# Side-chain replacements in a minibinder against a bacterial VOC domain-containing protein

The target was a bacterial VOC domain-containing protein.

Target sequence: MKIKGIVWLGTRTDRFEQMTDFCRDLLGLSQRLLEPGFAVFDLPNGDVLEVFGPQQSVNAFMDHPVAGFLVDDIAAARCEMEAKGIEFIVPIHGDFDDYRWTHFRAPDGFVYELTYSTSHPAIAE

Starting minibinder sequence: MKKKVDEEKVRKFLQSQKEFYKLSDEDFEIFVEQALIFYGAVKKPSRALIRLFFNIMFSYFFNGKDPEEFEKRMKKLKELLEKSQ

Predicted starting complex, target first:
């Protein structure tokens, strides 16, 4: 597998409005989406920051910020990591070809994201 | 503009979700139905909208199956998809 960068950060918080205000107003990030309990911010280089509200059972692992690694082939990368004993805690989510993500437990005991996006500059180039 | 979506392809993609989350046959059919609508609504939905779609579906399956909340969120998602065209 090839790691193309850390291109995603997700955070779940009960201070949702404070955190989304921080991202938009202090950090000046472009707000692509704002919904109850889910916000998406674009970075200039194609990376993404997402903010989640507290009440999502499938996000329970997000008791800390979660970094996401961009890979060139998510199915192959997951297979290689599983063969080396890495635990994946969810299936691969997303669409069929263009945007996929999944989550795994790293040796430090924390959950990280593995992601693939055909539109990210590190893949599209 | 809408695209035709291959239902068999959608079912194969979502089968791992059904097995992993132990979704009932009824819940799996709801997931497939909504996925056909979502992936058929625009040619290439954004990553943000794809993540929102999954957030809505998992919230419905695992946070009490509130049909009014689900319908409200899916209606909003459809509006966002239409604006993205």
């Amino acid at each position: 597998m090839k790691i193309k960068g850390i291109v995603w950060l997700g955070t779940r918080t009960d201070r949702f409005e404070q955190m989304t205000d921080f991202c938009r107003d202090l950090l000046g990030l472009s707000q692509r989406l704002l919904e109850p309990g889910f916000a998406v911010f674009d970075l200039p280089n194609g990376d993404v920051l997402e903010v989640f509200g507290p009440q999502q059972s499938v996000n329970a692992f997000m008791d800390h910020p979660v970094a996401g690694f961009l890979v060139d082939d998510i199915a192959a990368a997951r297979c290689e990591m599983e063969a080396k004993g890495i635990e994946f805690i969810v299936p691969i989510h997303g669409d069929f070809d263009d945007y996929r993500w999944t989550h795994f437990r790293a040796p430090d005991g924390f959950v990280y994201e593995l992601t693939y996006s055909t539109s990210h500059p590190a893949i599209a180039e | 503009m809408k695209k035709k979506v291959d239902e068999e392809k959608v079912r194969k993609f979502l089968q791992s979700q059904k097995e992993f989350y132990k979704l009932s046959d009824e819940d799996f059919e709801i997931f497939v139905e909504q996925a056909l609508i979502f992936y058929g609504a625009v040619k290439k939905p954004s990553r943000a909208l794809i993540r929102l779609f999954f957030n809505i579906m998992f919230s419905y399956f695992f946070n009490g199956k509130d049909p009014e909340e689900f319908e409200k969120r899916m209606k909003k998602l459809k509006e966002l998809l239409e604006k993205s065209q």

All structures, and all gains, losses and neutral effects described here, were computed rather than measured.

## Trial 1. Gln17Glu and Leu49Trp

The binder replacements Gln17Glu and Leu49Trp left predicted affinity about the same. Glu17 kept its contacts with target Pro91 and His93 but, lacking an amide donor, lost the hydrogen bond to the Ile92 backbone. Trp49, like leucine, only grazed target Leu33. The starting design remained the template, the best design so far.

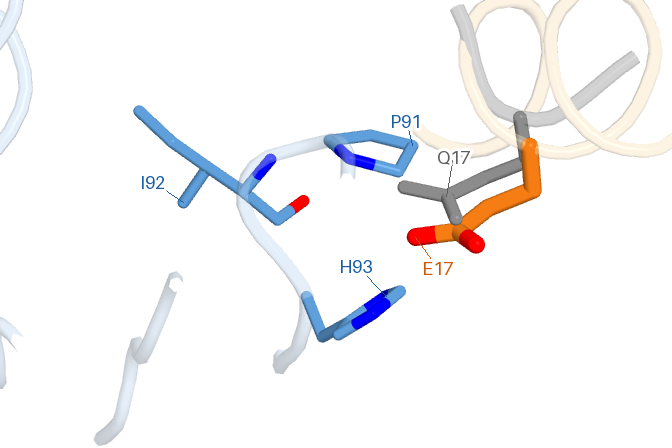
Gln17Glu, with the old side chain gray, the new one orange, and target Pro91, Ile92 and His93 blue. Only one of the repeated predictions is pictured each time, with dashes for its possible hydrogen bonds; some don't hold up in repeat predictions, and the text doesn't count them.

## Trial 2. Ser59Asn

Ser59Asn outperformed the template in silico and was carried forward. In helix 3, the serine had brushed target Gln56, and the longer asparagine also reached Gln55. Such faint contacts hardly explained the gain, although a new salt bridge between binder Lys44 and target Asp98 may have contributed.

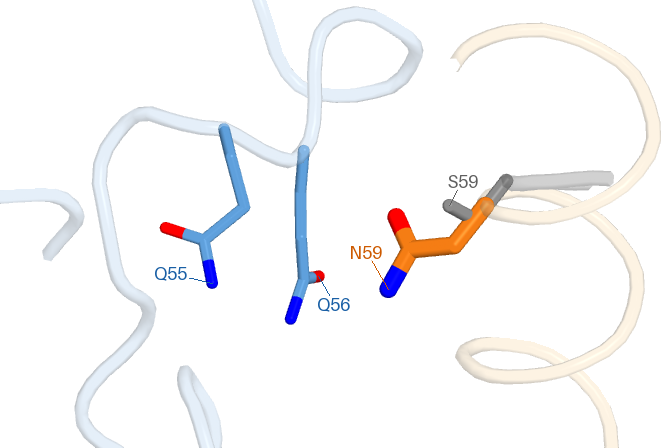
Ser59Asn beside target Gln55 and Gln56.

## Trial 3. Asn63Asp and Lys76Arg

With Asn63Asp and Lys76Arg, the modelled interaction got stronger, and both were kept. Binder loop residue 63 exchanged a hydrogen bond to the target Gln55 backbone for bonds to the backbone and side chain of Ser57, a natural role for a carboxylate. Arg76 preserved the salt bridge to target Glu35 and added packing against it. Either replacement could have been responsible.

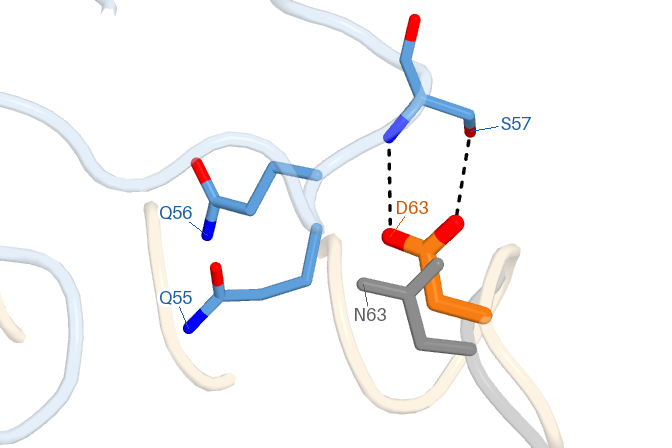
Asn63Asp with target Gln55, Gln56 and Ser57.

## Trial 4. Ile50Val

Ile50Val made no appreciable difference to predicted binding and was not adopted. The shorter helix 3 side chain lost target Asp95 but still lay against Gly94, Tyr99 and Trp101, suggesting that isoleucine's extra carbon was dispensable.

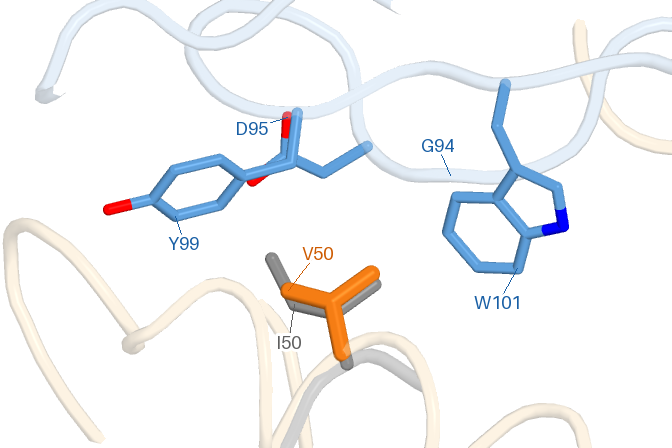
Ile50Val among target Gly94, Asp95, Tyr99 and Trp101.

## Trial 5. Phe20Tyr and Arg51Ser

Predicted affinity fell sharply with Phe20Tyr and Arg51Ser, and the template was retained. Arg51, in helix 3, had formed salt bridges with target Glu50 and Glu113 while lying among Trp8, Phe38, Tyr99 and Trp101. Serine kept only the Phe38 contact. Tyr20 preserved its packing and added a hydrogen bond to the target Ile89 backbone, so losing the arginine was the likelier cause.

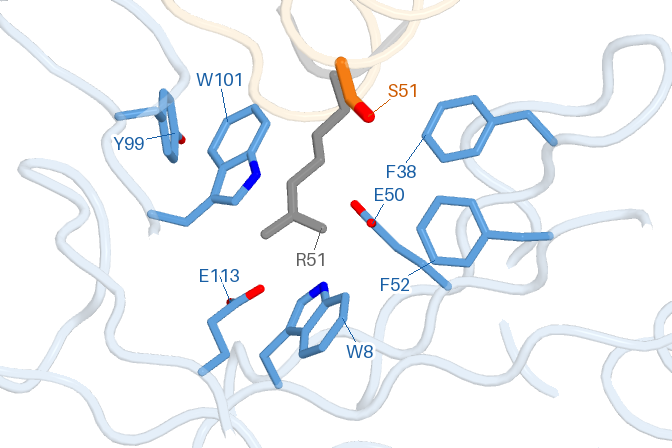
Arg51Ser with target Glu50, Glu113 and nearby aromatic residues.

## Trial 6. Lys44Asn and Ile50Ala

Lys44Asn with Ile50Ala underperformed in silico, and neither was kept. Binder Asn44 scarcely reached target Asp98, against which the lysine had rested. Ala50 retained target Trp101 but lost Gly94, Asp95 and Tyr99. Alanine may have been too small where valine had sufficed, though the two replacements were not separated.

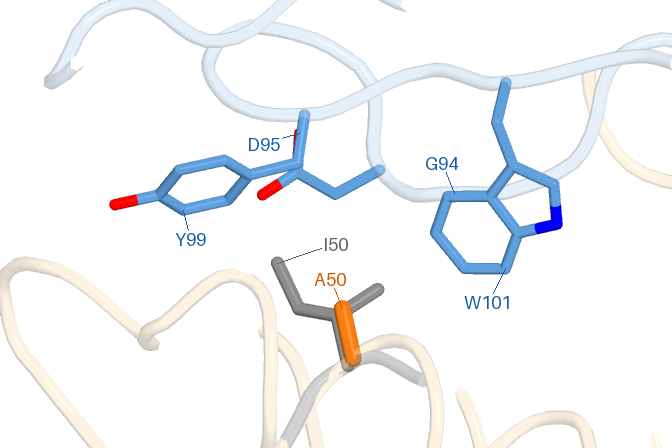
Ile50Ala facing target Gly94, Asp95, Tyr99 and Trp101.

## Trial 7. Arg51Lys and Leu80Phe

Arg51Lys and Leu80Phe were predicted to weaken binding greatly and were discarded. Lys51 still paired with target Glu50 but lost Glu113 and Trp8, whereas Phe80 met target Leu33 and Glu35 as leucine had. A single ammonium group probably could not replace a broad guanidinium spanning both carboxylates, although a cost from the bulkier Phe80 remained possible.

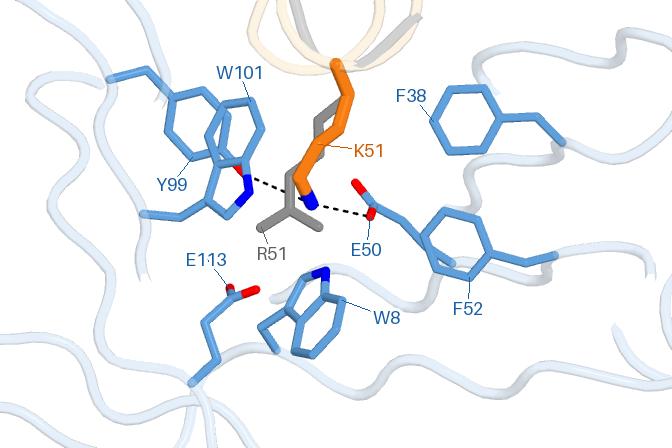
Arg51Lys with target residues including Trp8, Glu50 and Glu113.

## Trial 8. Lys3Arg and Asn55Gln

Predicted affinity rose with Lys3Arg and Asn55Gln, and both entered the template. Near the binder's N terminus, Lys3 had made no lasting contact, whereas arginine formed a salt bridge with target Asp95 and leaned on Phe96. In helix 3, the longer Gln55 kept its packing against target Gln56, hydrogen-bonded to it and reached Phe38. Both plausibly helped.

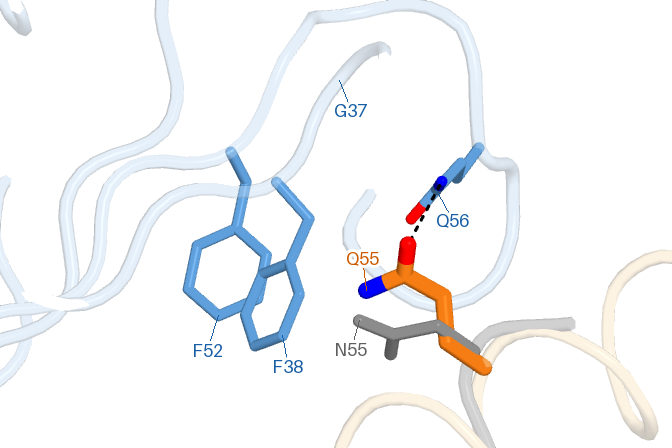
Asn55Gln near target Gly37, Phe38, Phe52 and Gln56.

## Trial 9. Ala48Ile and Phe62Tyr

The modelled interaction got much weaker with Ala48Ile and Phe62Tyr, so the template stood. Ile48 touched target Arg32 and Leu33 as well as Val40, while Tyr62 lost firm packing against target Val58. A branched residue at binder position 48 may have crowded helix 3, or the new hydroxyl may have suited the valine poorly; the contacts did not settle this.

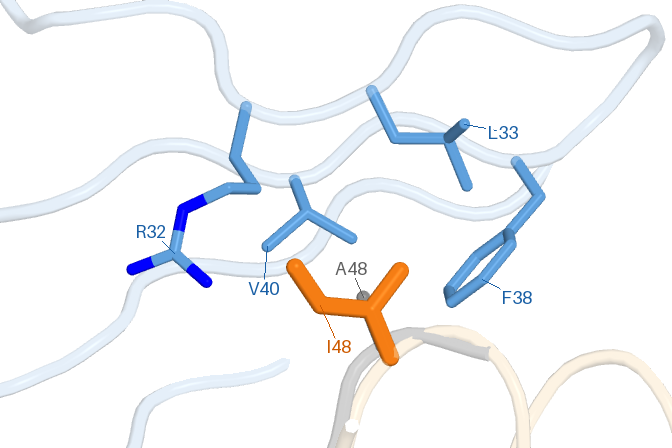
Ala48Ile against target Arg32, Leu33, Phe38 and Val40.

## Trial 10. Phe62Leu

Phe62Leu was roughly neutral in silico and was not retained. Leucine only skimmed target Ser57 and Val58, so the phenylalanine's packing on Val58 appeared to matter little. By inference, losing that packing was not enough to explain trial 9.

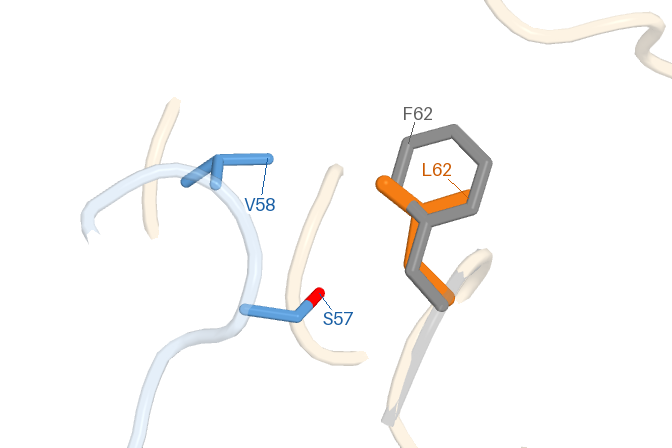
Phe62Leu beside target Ser57 and Val58.

## Trial 11. Arg47Met and Gln55Asn

Arg47Met with the reversion Gln55Asn underperformed by a wide margin in silico and was dropped. Met47 lay against target Tyr99 and Trp101 but lacked arginine's Ser117 contact and hydrogen bond to the Gly46 backbone. Asn55 lost target Phe38 and bonded to Gln56 through its own backbone. Either long polar side chain may have helped anchor helix 3.

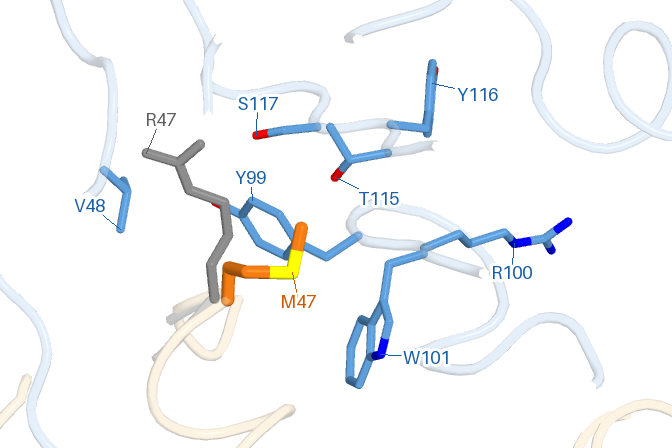
Arg47Met with target residues including Tyr99, Trp101 and Ser117.

## Trial 12. Ser16Ala and Ile50Val

Ser16Ala and Ile50Val were predicted to strengthen binding, and the pair was adopted. Ala16 only grazed target Pro91, much as serine had, and Val50 kept target Gly94, Tyr99 and Trp101. These contacts did not explain the gain. Because Ile50Val alone had been neutral on an earlier template, alanine's preference for helices may have helped in helix 1.

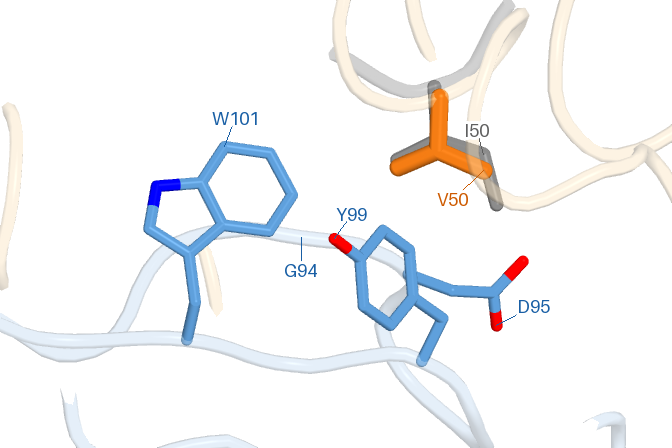
Ile50Val with target Gly94, Asp95, Tyr99 and Trp101.

## Trial 13. Phe20Leu and Tyr39Glu

With Phe20Leu and Tyr39Glu, predicted affinity fell steeply, and neither was kept. Leu20 held target Val90 and Pro91 but lost Ile89. In helix 2, Glu39 gave up tyrosine's hydrogen bond to the target Gly94 backbone and brought negative charge close to Asp95. Repulsion and reduced hydrophobic coverage were both plausible causes.

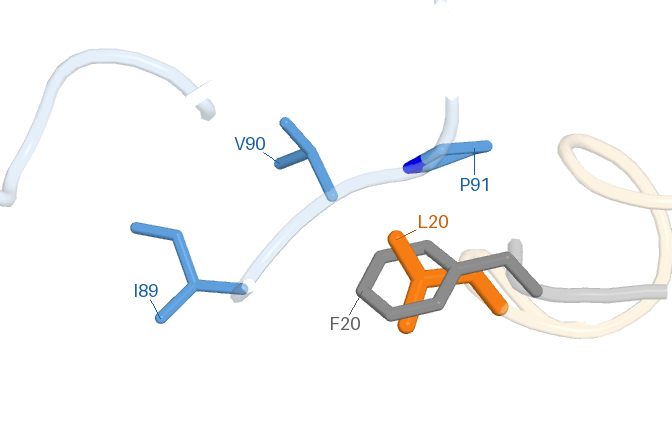
Phe20Leu beside target Ile89, Val90 and Pro91.

## Trial 14. Arg51Ala and Phe62Leu

Arg51Ala and Phe62Leu made the modelled interaction weaker, leaving the template unchanged. Ala51 touched only target Phe38 and formed no salt bridges, while Leu62 again skimmed target Ser57 and Val58. The earlier neutrality of Phe62Leu pointed to Arg51Ala. The contacts did not explain why this pair cost less than those containing Ser51 or Lys51.

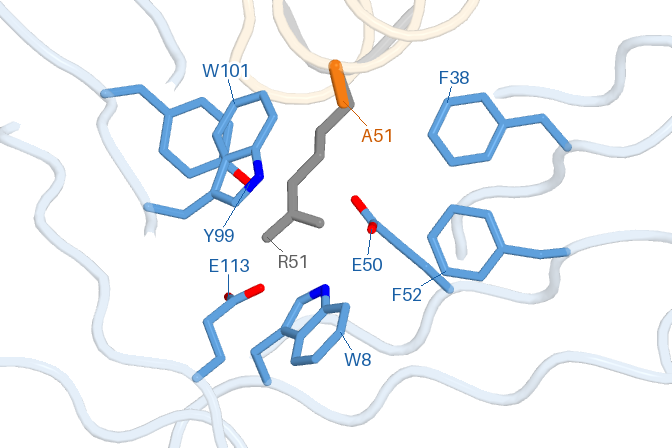
Arg51Ala with target residues including Phe38, Glu50 and Glu113.

## Trial 15. Phe13Met and Arg47His

Phe13Met with Arg47His underperformed the template in silico and was set aside. Phe13, in helix 1, had covered target Ile92 through Phe96 and Arg100, whereas methionine met only Phe96. His47 kept target Tyr99 but traded the Gly46 hydrogen bond, Ser117 and Ser119 for Arg32, Val40 and Val48. Either change could have accounted for the decline.

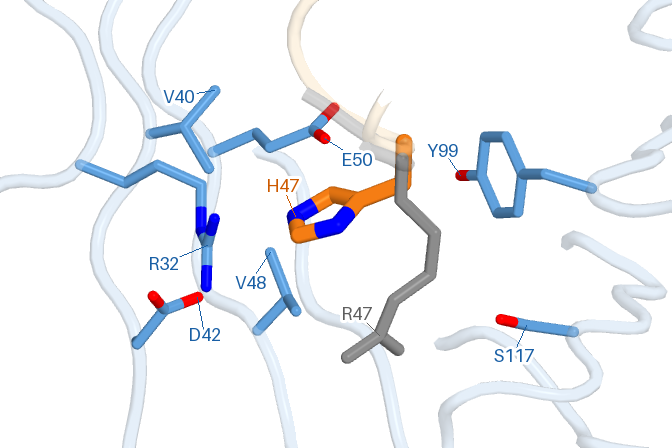
Arg47His with target residues including Arg32, Val40, Val48 and Tyr99.

## Trial 16. Phe13Ser and Tyr21Leu

Phe13Ser and Tyr21Leu were predicted to weaken binding and were not adopted. Ser13 retained only target Phe96. Leu21 made no stable contact where tyrosine had rested on target Pro91 and hydrogen-bonded to His93. Helix 1 probably needed aromatic side chains to cover this target loop.

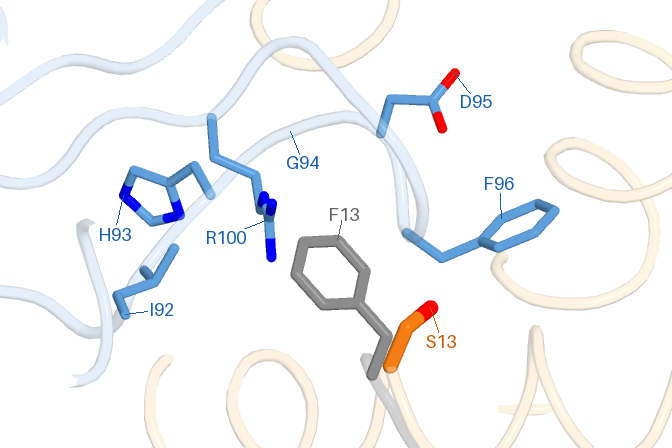
Phe13Ser along target Ile92 through Phe96, with Arg100.

## Final design and favored features

The best design came from trial 12 and carried Lys3Arg, Ser16Ala, Ile50Val, Asn55Gln, Ser59Asn, Asn63Asp and Lys76Arg. It far outperformed the starting design in silico, and its interface was predicted with confidence.

Final sequence: MKRKVDEEKVRKFLQAQKEFYKLSDEDFEIFVEQALIFYGAVKKPSRALVRLFFQIMFNYFFDGKDPEEFEKRMKRLKELLEKSQ

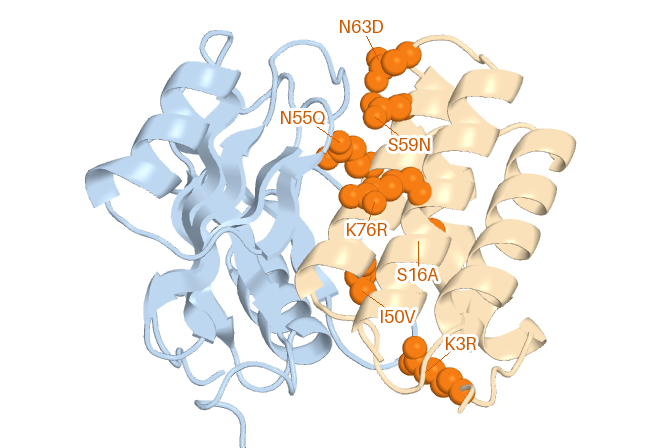
The final complex, with the target pale blue, the binder pale orange and side chains that differ from the start as orange spheres.

The predictions favored arginine at binder position 51, bridging target Glu50 and Glu113 amid aromatic rings. Elsewhere on helix 3, they favored a hydrogen-bonding Arg47, a small Ala48, valine or isoleucine at 50, Gln55 and Asn59. Binder aromatics at 13, 20, 21 and 39 covered the target loop from Ile89 to Phe96, while Arg3, Asp63 and Arg76 supplied charged partners for target Asp95, Ser57 and Glu35, respectively. Leucine was tolerated at binder position 62.

Although most evidence came from paired replacements, the predictions argued against replacing binder Arg51 (even with lysine) or Arg47, enlarging Ala48, shrinking position 50 to alanine, removing the loop-covering aromatics, or placing negative charge beside target Asp95.